User: A binder for this site must cover exposed hydrophobic side chains while accommodating the acidic and basic ones around them. The target is a two-component response regulator from an unclassified Synechococcus, and the starting design is a 79-residue minibinder.

Target: MLSCDSIQSTKAALMSANPILIVDDDPRIRSALQVELDELGISSCFFDNAFDLIDYASANPSAGIFVDLLLPQMNGIDCVKRLRLLGYKGCVFVCTSLCDGDIKKQALDAGATDYFVKSDLFNDLEKIVSSCFVSA

Starting design: QNSSSKYLSAKDVLEWMIDEFKNDPEILEYLLSLRDKSPKEILKSLNSKKMKELLQTKKQKEDFKLFKKIFEKRLKKEQ

This is the structural model for those sequences.
């Protein structure tokens, strides 16, 4: 009963809501996330580099951003810094396969909303993405 | 804009694991031996003591954990 209402709200939000933006340079991870988000009915846009992500986010509304830590040329922490300097106010999550508390502190200090290990992201995807829609 | 993969099988994820570990000969050999098994038997092998013993570095363990989680989610959808 409550889950039926949640499903209807999520579908309505997707049809009228701004997309979740995701940057990860691994096409396998992008494919897996796209399949999961499609199954949840959540609108998303994918990028393979930080510069294209930043350009899009600067010119278009979005519900939130997931940034891979290890990106070519501009790492995910620097991507967060750039987004915040440009005035991005939404949720920004740093995602990585690395479990490292020092990196988590650096991500939060840069302005990230939170930091996730990617396996945990896949495990809790709907919950994490729903927090973006609530914040927006 | 981009073409999305609407279908991703658990066995597709096994092929991703094989590619990820292509430079780790002992891990690669074990994963290749799983190609002809059912997805449920593959998962059993991925959870085995032998698989755990083959993972030596932090990077190997974390990469494996990620792909195994993706494998599990796709297998669940196939059931």
């Amino acid at each position: 009963m409550l889950s039926c209402d949640s499903i209807q709200s999520t579908k309505a939000a997707l049809m009228s809501a701004n997309p979740i933006l995701i940057v990860d340079d691994d096409p396998r991870i992008r494919s897996a996330l796209q399949v999961e988000l499609d199954e949840l009915g959540i609108s998303s846009c994918f990028f393979d580099n930080a510069f294209d992500l930043i350009d899009y986010a600067s010119a278009n509304p979005s519900a939130g951003i997931f940034v891979d830590l290890l990106l070519p040329q501009m790492n995910g922490i620097d991507c967060v810094k750039r987004l915040r300097l440009l005035g991005y106010k939404g949720c920004v999550f740093v995602c990585t396969s690395l479990c490292d508390g020092d990196i988590k502190k650096q991500a939060l200090d840069a302005g990230a909303t939170d930091y996730f290990v990617k396996s945990d992201l896949f495990n809790d995807l709907e919950k994490i993405v729903s927090s973006c829609f609530v914040s927006a | 804009q981009n073409s999305s993969s609407k279908y991703l099988s658990a066995k597709d994820v096994l092929e991703w694991m094989i590619d990820e570990f292509k430079n780790d000969p002992e891990i690669l050999e074990y994963l290749l031996s799983l190609r002809d098994k059912s997805p449920k038997e593959i998962l059993k092998s991925l959870n085995s003591k032998k698989m755990k013993e083959l993972l030596q570095t932090k990077k190997q363990k974390e990469d494996f954990k990620l792909f195994k989680k993706i494998f599990e989610k796709r297998l669940k959808k196939e059931q």

Advisor: Every structure and change in binding here is computed, not measured. Each design adds binder mutations to the incumbent, the best design so far, and is compared with it.

User: Take S3K, E20A and F67Q. Binder Ser3 has no steady partner, while Glu20 forms a salt bridge with target Arg28 and Phe67 rests against it. Is binding poorer, as my colleague thinks?

Advisor: Yes, it is predicted to be far poorer, so the start remains the incumbent. No reliable bound arrangement emerges. Removing both a charge partner and an aromatic neighbour of target Arg28 may be responsible.

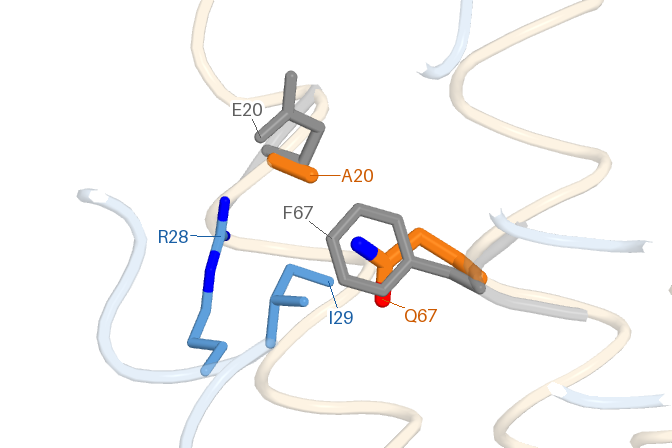
F67Q and E20A are overlaid on the earlier pose, with old side chains gray, new ones orange, and target Arg28 and Ile29 blue. Dashes in these pictures mark polar contacts in a single prediction; a bond that most other predictions lack is treated as absent in the text.

User: Binder Leu8 touches target Ala32, Lys58 hydrogen-bonds to the target's Cys99 backbone, and Lys77 pairs with target Glu39. Categorise L8V, K58L and K77R together: affinity-enhancing, affinity-reducing or affinity-neutral.

Advisor: Strongly affinity-reducing in the prediction, with no dependable pose. Leucine's side chain cannot donate lysine's hydrogen bond, but any of the three could contribute.

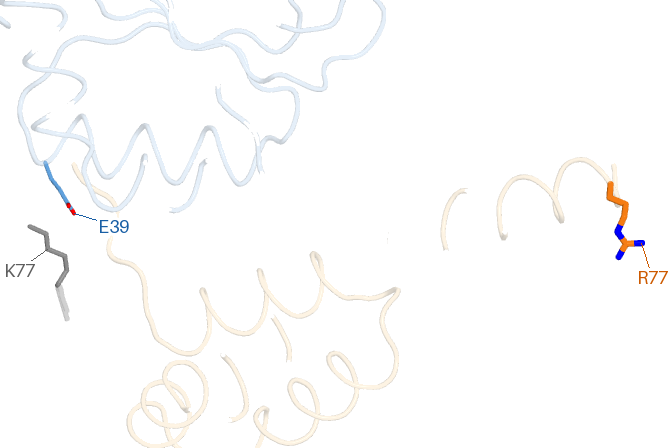
K77R is overlaid on the earlier pose beside target Glu39.

User: Binder Phe67 lies against target Arg28. Is complex formation favoured or disfavoured by F67W?

Advisor: Favoured, as modelled, and this design becomes the incumbent. Trp67 keeps target Arg28 and also reaches Ile29, so the larger ring probably covers more nonpolar surface. Elsewhere, binder Lys69 gains contact with target Phe122, while binder Trp16 leaves target Ala32.

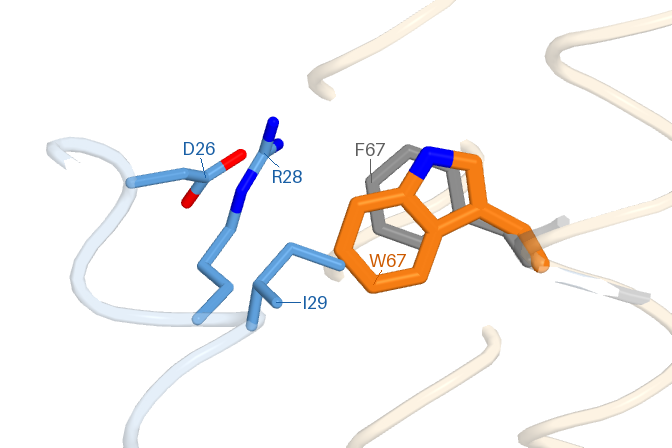
F67W is shown with target Asp26, Arg28 and Ile29.

User: Binder Lys6 grazes target Ser31, Gln34 and Val35; Trp16 meets target Arg28 and Ser31; Lys69 meets target Phe122 and Asn123. My colleague expects K6N, W16E and K69E to weaken binding. Do they?

Advisor: Yes, predicted binding falls sharply, and the binder has no clear placement. Two new carboxylates may be unwelcome on an already acidic face, especially when one replaces an aromatic ring.

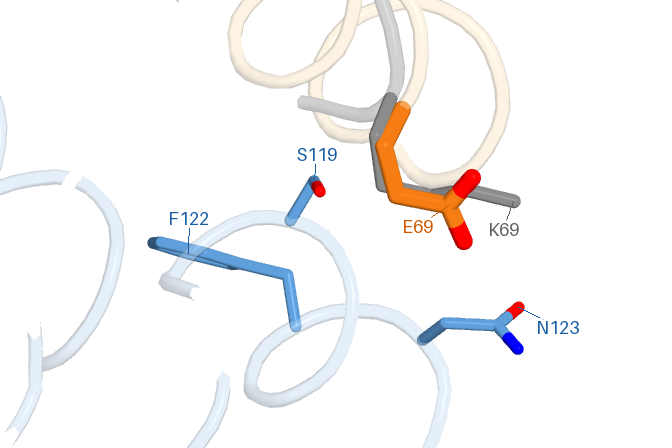
K69E is shown with target Ser119, Phe122 and Asn123.

User: Binder Ser4 brushes target Asp38, Lys6 skims the same helix, and Glu62 leans on target Leu98. Classify the effect of S4N, K6H and E62M on affinity.

Advisor: Predicted to be about neutral, so the incumbent stays. Binder Asn4 and His6 remain marginal, while Met62 meets target Ser97 and Cys99 instead of Leu98, perhaps an even trade.

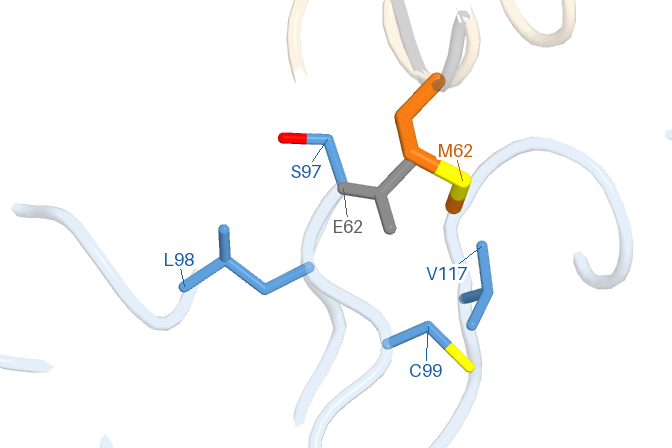
E62M is shown with target Ser97, Leu98, Cys99 and Val117.

User: Binder Trp16 contacts target Arg28 and Ser31, Leu66 sits among target Ile29, Lys118, Ser119 and Phe122, and Arg74 bridges target Glu36 and Glu39. Do W16Y, L66E and R74K favour or disfavour the complex?

Advisor: They heavily disfavour it in the prediction, leaving no convincing pose. Burying a charge in leucine's largely nonpolar seat is a plausible cause, though it is not isolated.

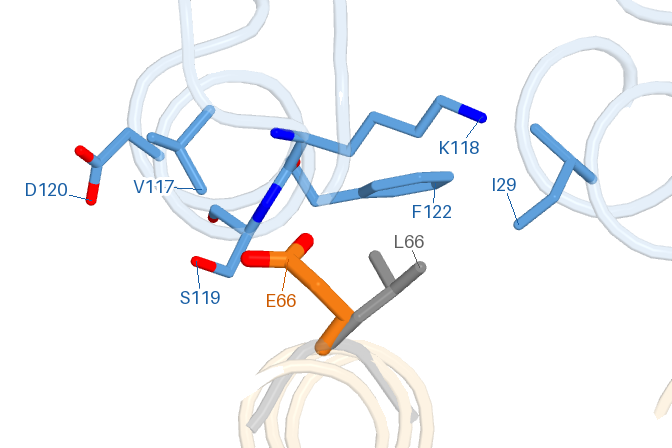
L66E is overlaid on the earlier pose near target Ile29, Lys118, Ser119 and Phe122.

User: L66R, I70M and K77G change that same leucine, plus binder Ile70, against target Ala32 and Phe122, and Lys77, against target Glu39. Is my colleague right to expect poorer binding?

Advisor: Yes, computed binding is much poorer, and no trustworthy complex forms. Designs with either charge at binder position 66 fare badly, suggesting a need for hydrophobicity, although both carry other mutations.

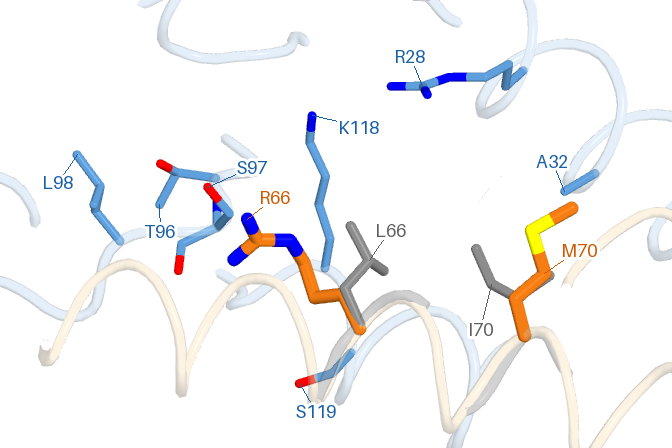
L66R and I70M are overlaid on the earlier pose near target Ala32, Lys118 and Ser119.

User: Binder Leu8 rests on target Ala32. Is L8S affinity-enhancing, affinity-reducing or affinity-neutral?

Advisor: Affinity-reducing, as predicted, so leucine stays. Ser8 only grazes target Ser31, and binder Lys69 and Lys73 stop packing against target Phe122. Gains elsewhere, including binder Tyr7 against target Val35, apparently cannot compensate. Serine is probably too small and polar for this patch.

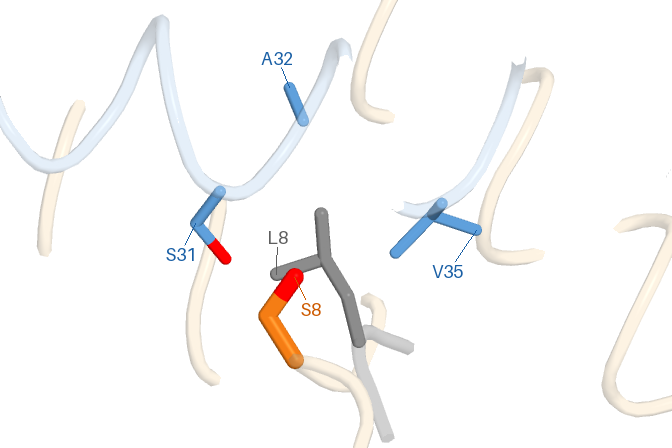
L8S is shown with target Ser31, Ala32 and Val35.

User: Binder Ser4 and Asp63 lightly touch target Asp38 and Ser97 respectively. Glu20 pairs with target Arg28 but lies near the target's like-charged Asp26. Is association favoured by S4R, E20H and D63N?

Advisor: It is predicted to be strongly disfavoured. Binder Arg4 finds no steady partner, Asn63 stays marginal, and His20 merely brushes target Arg28. The lost salt bridge likely outweighs any relief from repulsion, consistent with the design containing E20A.

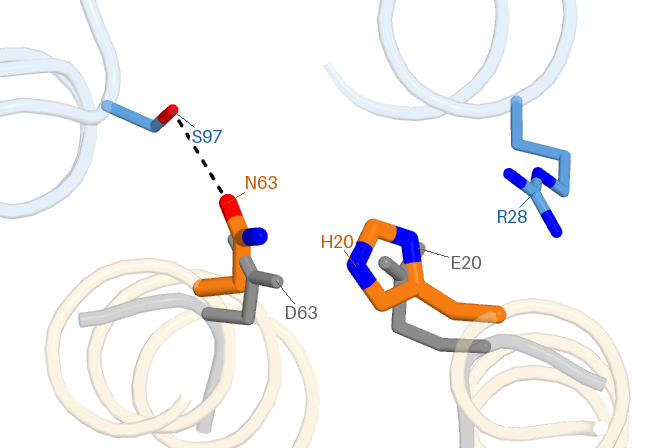
E20H and D63N are shown with target Arg28 and Ser97.

User: Binder Leu8 touches target Ala32, Trp16 target Arg28 and Ser31, and Glu62 target Leu98. My colleague suspects that L8F, W16F and E62K weaken binding. Is that so?

Advisor: Yes, modelled binding is far weaker. Without a credible pose, the contacts cannot say which mutation is responsible.

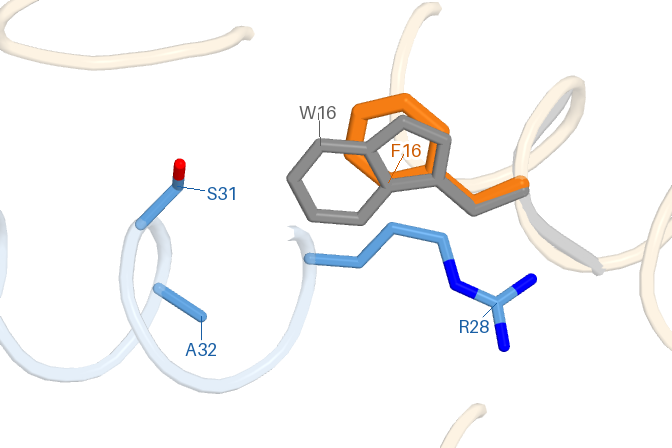
W16F is overlaid on the earlier pose near target Arg28, Ser31 and Ala32.

User: Binder Glu62 meets target Leu98, Trp67 covers target Arg28 and Ile29, and Lys77 touches target Glu39. Which affinity category fits E62M, W67D and K77H?

Advisor: Severely affinity-reducing by prediction, with the pose unresolved. E62M is tolerated in an earlier design, so suspicion falls on the others, particularly the exchange of a broad ring for a small acid.

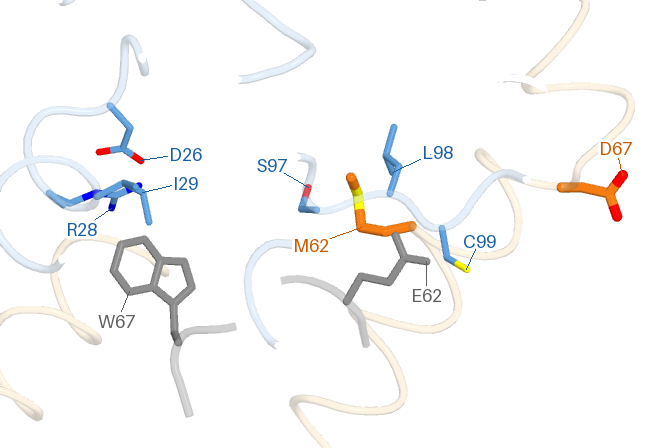
W67D and E62M are overlaid on the earlier pose near target Asp26, Arg28, Ile29 and Leu98.

User: Binder Lys6 skims the target around Gln34, and Trp16 contacts target Arg28 and Ser31. Lys73 lies against target Glu36 and Phe122, with a salt bridge to the first and a hydrogen bond to the second's backbone. Do K6N, W16F and K73R favour or disfavour the complex?

Advisor: They favour it in the prediction, and all three enter the incumbent. Binder Asn6 settles against target Gln34, Phe16 keeps the packing and backbone hydrogen bond with target Arg28, and Arg73 retains lysine's contacts. Closer loop packing or arginine's broader hydrogen-bonding group may help, but no single mutation can be credited. K6N and W16F also occur in much poorer designs, so a losing combination need not condemn its members.

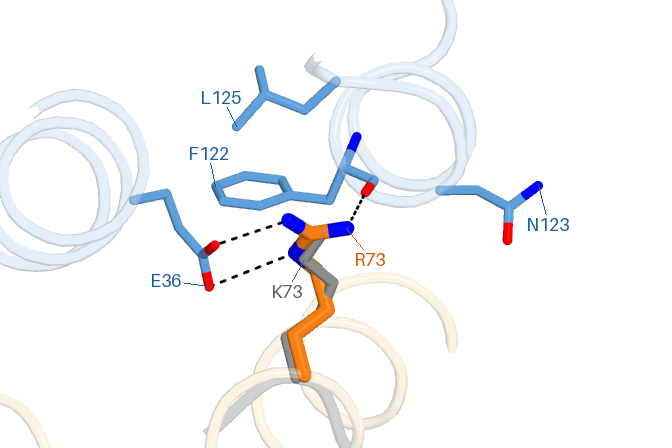
K73R is shown with target Glu36, Phe122, Asn123 and Leu125.

User: Binder Ser5 grazes target Asp38, Phe16 lies on target Arg28, and Lys69 touches target Phe122 and hydrogen-bonds to its neighbour Asn123. Do S5P, F16Y and K69A weaken binding, as my colleague believes?

Advisor: No, predicted binding is comparable, and the incumbent stays. Pro5 remains peripheral, Tyr16 hydrogen-bonds to target Ser31, and Ala69 touches target Ser119. Binder Arg73 also gains a salt bridge with target Glu126, so gains may offset losses.

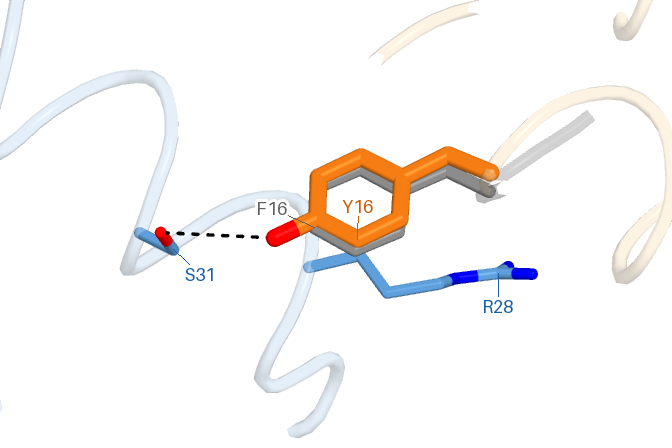
F16Y is shown with target Arg28 and Ser31.

User: Categorise F16Y alone, which changes the binder ring resting on target Arg28.

Advisor: Affinity-neutral as computed, so it is not kept. Tyr16 preserves the contacts with target Arg28 and adds a hydrogen bond to Ser31. That bond may only repay the cost of taking the hydroxyl out of water.

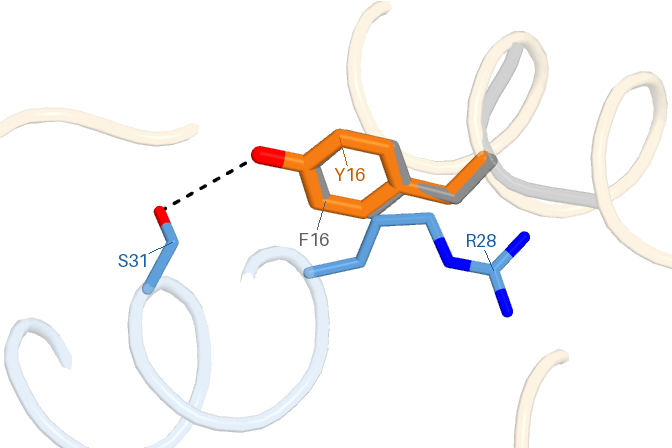
F16Y is shown beside target Arg28 and Ser31.

User: And K69A alone, removing the binder lysine that meets target Phe122 and Asn123: is complex formation favoured or disfavoured?

Advisor: Neither, according to the prediction, and the incumbent stands. Ala69 only brushes target Ser119 and Asn123, suggesting that lysine's contacts contribute little overall.

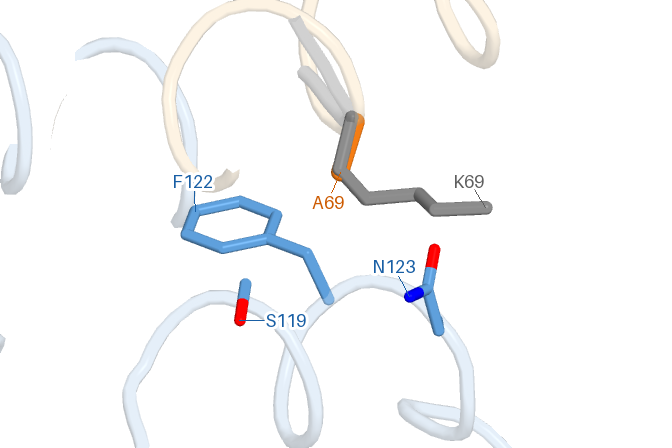
K69A is shown with target Ser119, Phe122 and Asn123.

User: Binder Phe16 contacts target Arg28, Arg73 engages target Glu36 and Phe122, and Arg74 pairs with target Glu36 and Glu39. My colleague expects poorer binding from F16D, R73Y and R74I. Do you agree?

Advisor: Yes, it is predicted to be far poorer, with no reliable placement. Losing both arginines facing the target's glutamates, along with an aromatic contact, is a likely explanation, though their shares cannot be separated.

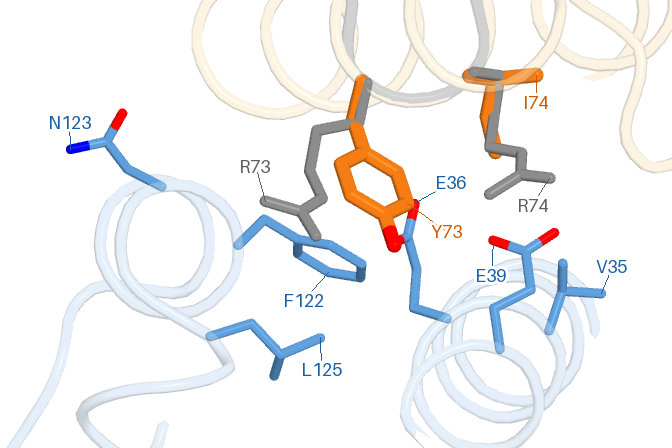
R73Y and R74I are overlaid on the earlier pose near target Glu36, Glu39 and Phe122.

User: Binder Ser38 sits in a loop without steady target contact. Does S38T enhance affinity, reduce it or leave it alone?

Advisor: Expected affinity is about the same, so serine stays. Thr38 also finds no partner, presumably because it lies away from the interface.

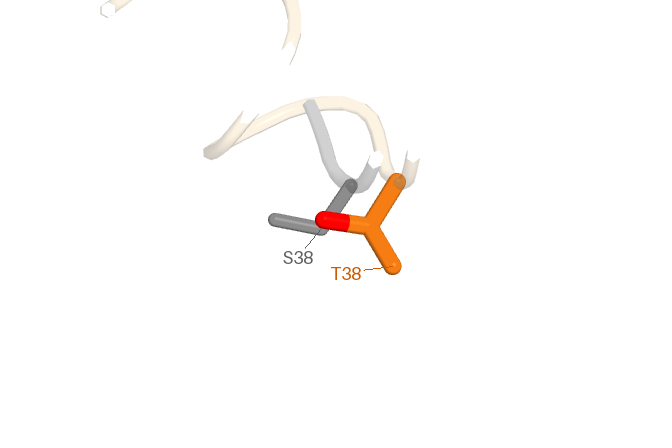
S38T is shown with no target residue close enough to draw.

User: Which design is best overall?

Advisor: The one carrying K6N, W16F, F67W and K73R, which is predicted to bind far better than the start.

Final design: QNSSSNYLSAKDVLEFMIDEFKNDPEILEYLLSLRDKSPKEILKSLNSKKMKELLQTKKQKEDFKLWKKIFERRLKKEQ

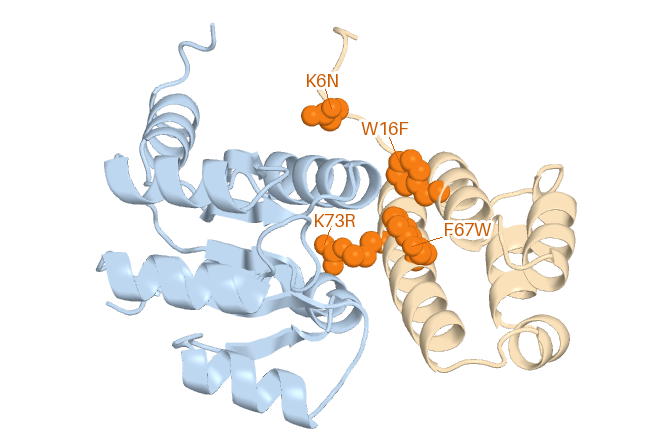
The final complex has the target pale blue, the binder pale orange, and side chains differing from the start as orange spheres.

User: What does this target want from a binder?

Advisor: The predictions favour surrounding target Arg28 with acids and rings. Binder Asp19 and Glu20 supply salt bridges, phenylalanine or tyrosine serves at position 16, and tryptophan at 67 extends the packing to target Ile29, the only gain traced to a single mutation.

They also favour hydrophobic side chains at binder Leu8, Leu66 and Ile70, which between them cover target Ala32, Val35 and Phe122. Alongside these, positive charges at binder Arg73, Arg74 and Lys77 meet target Glu36 and Glu39. Binder position 69 tolerates alanine, and an extra hydrogen bond from position 16 brings no evident benefit.

The predictions argue against serine at binder position 8. Less certainly, because those mutations come in groups, they argue against charge at 66, acids at 16 or 67, and giving up the salt bridges at 20, 73 and 74.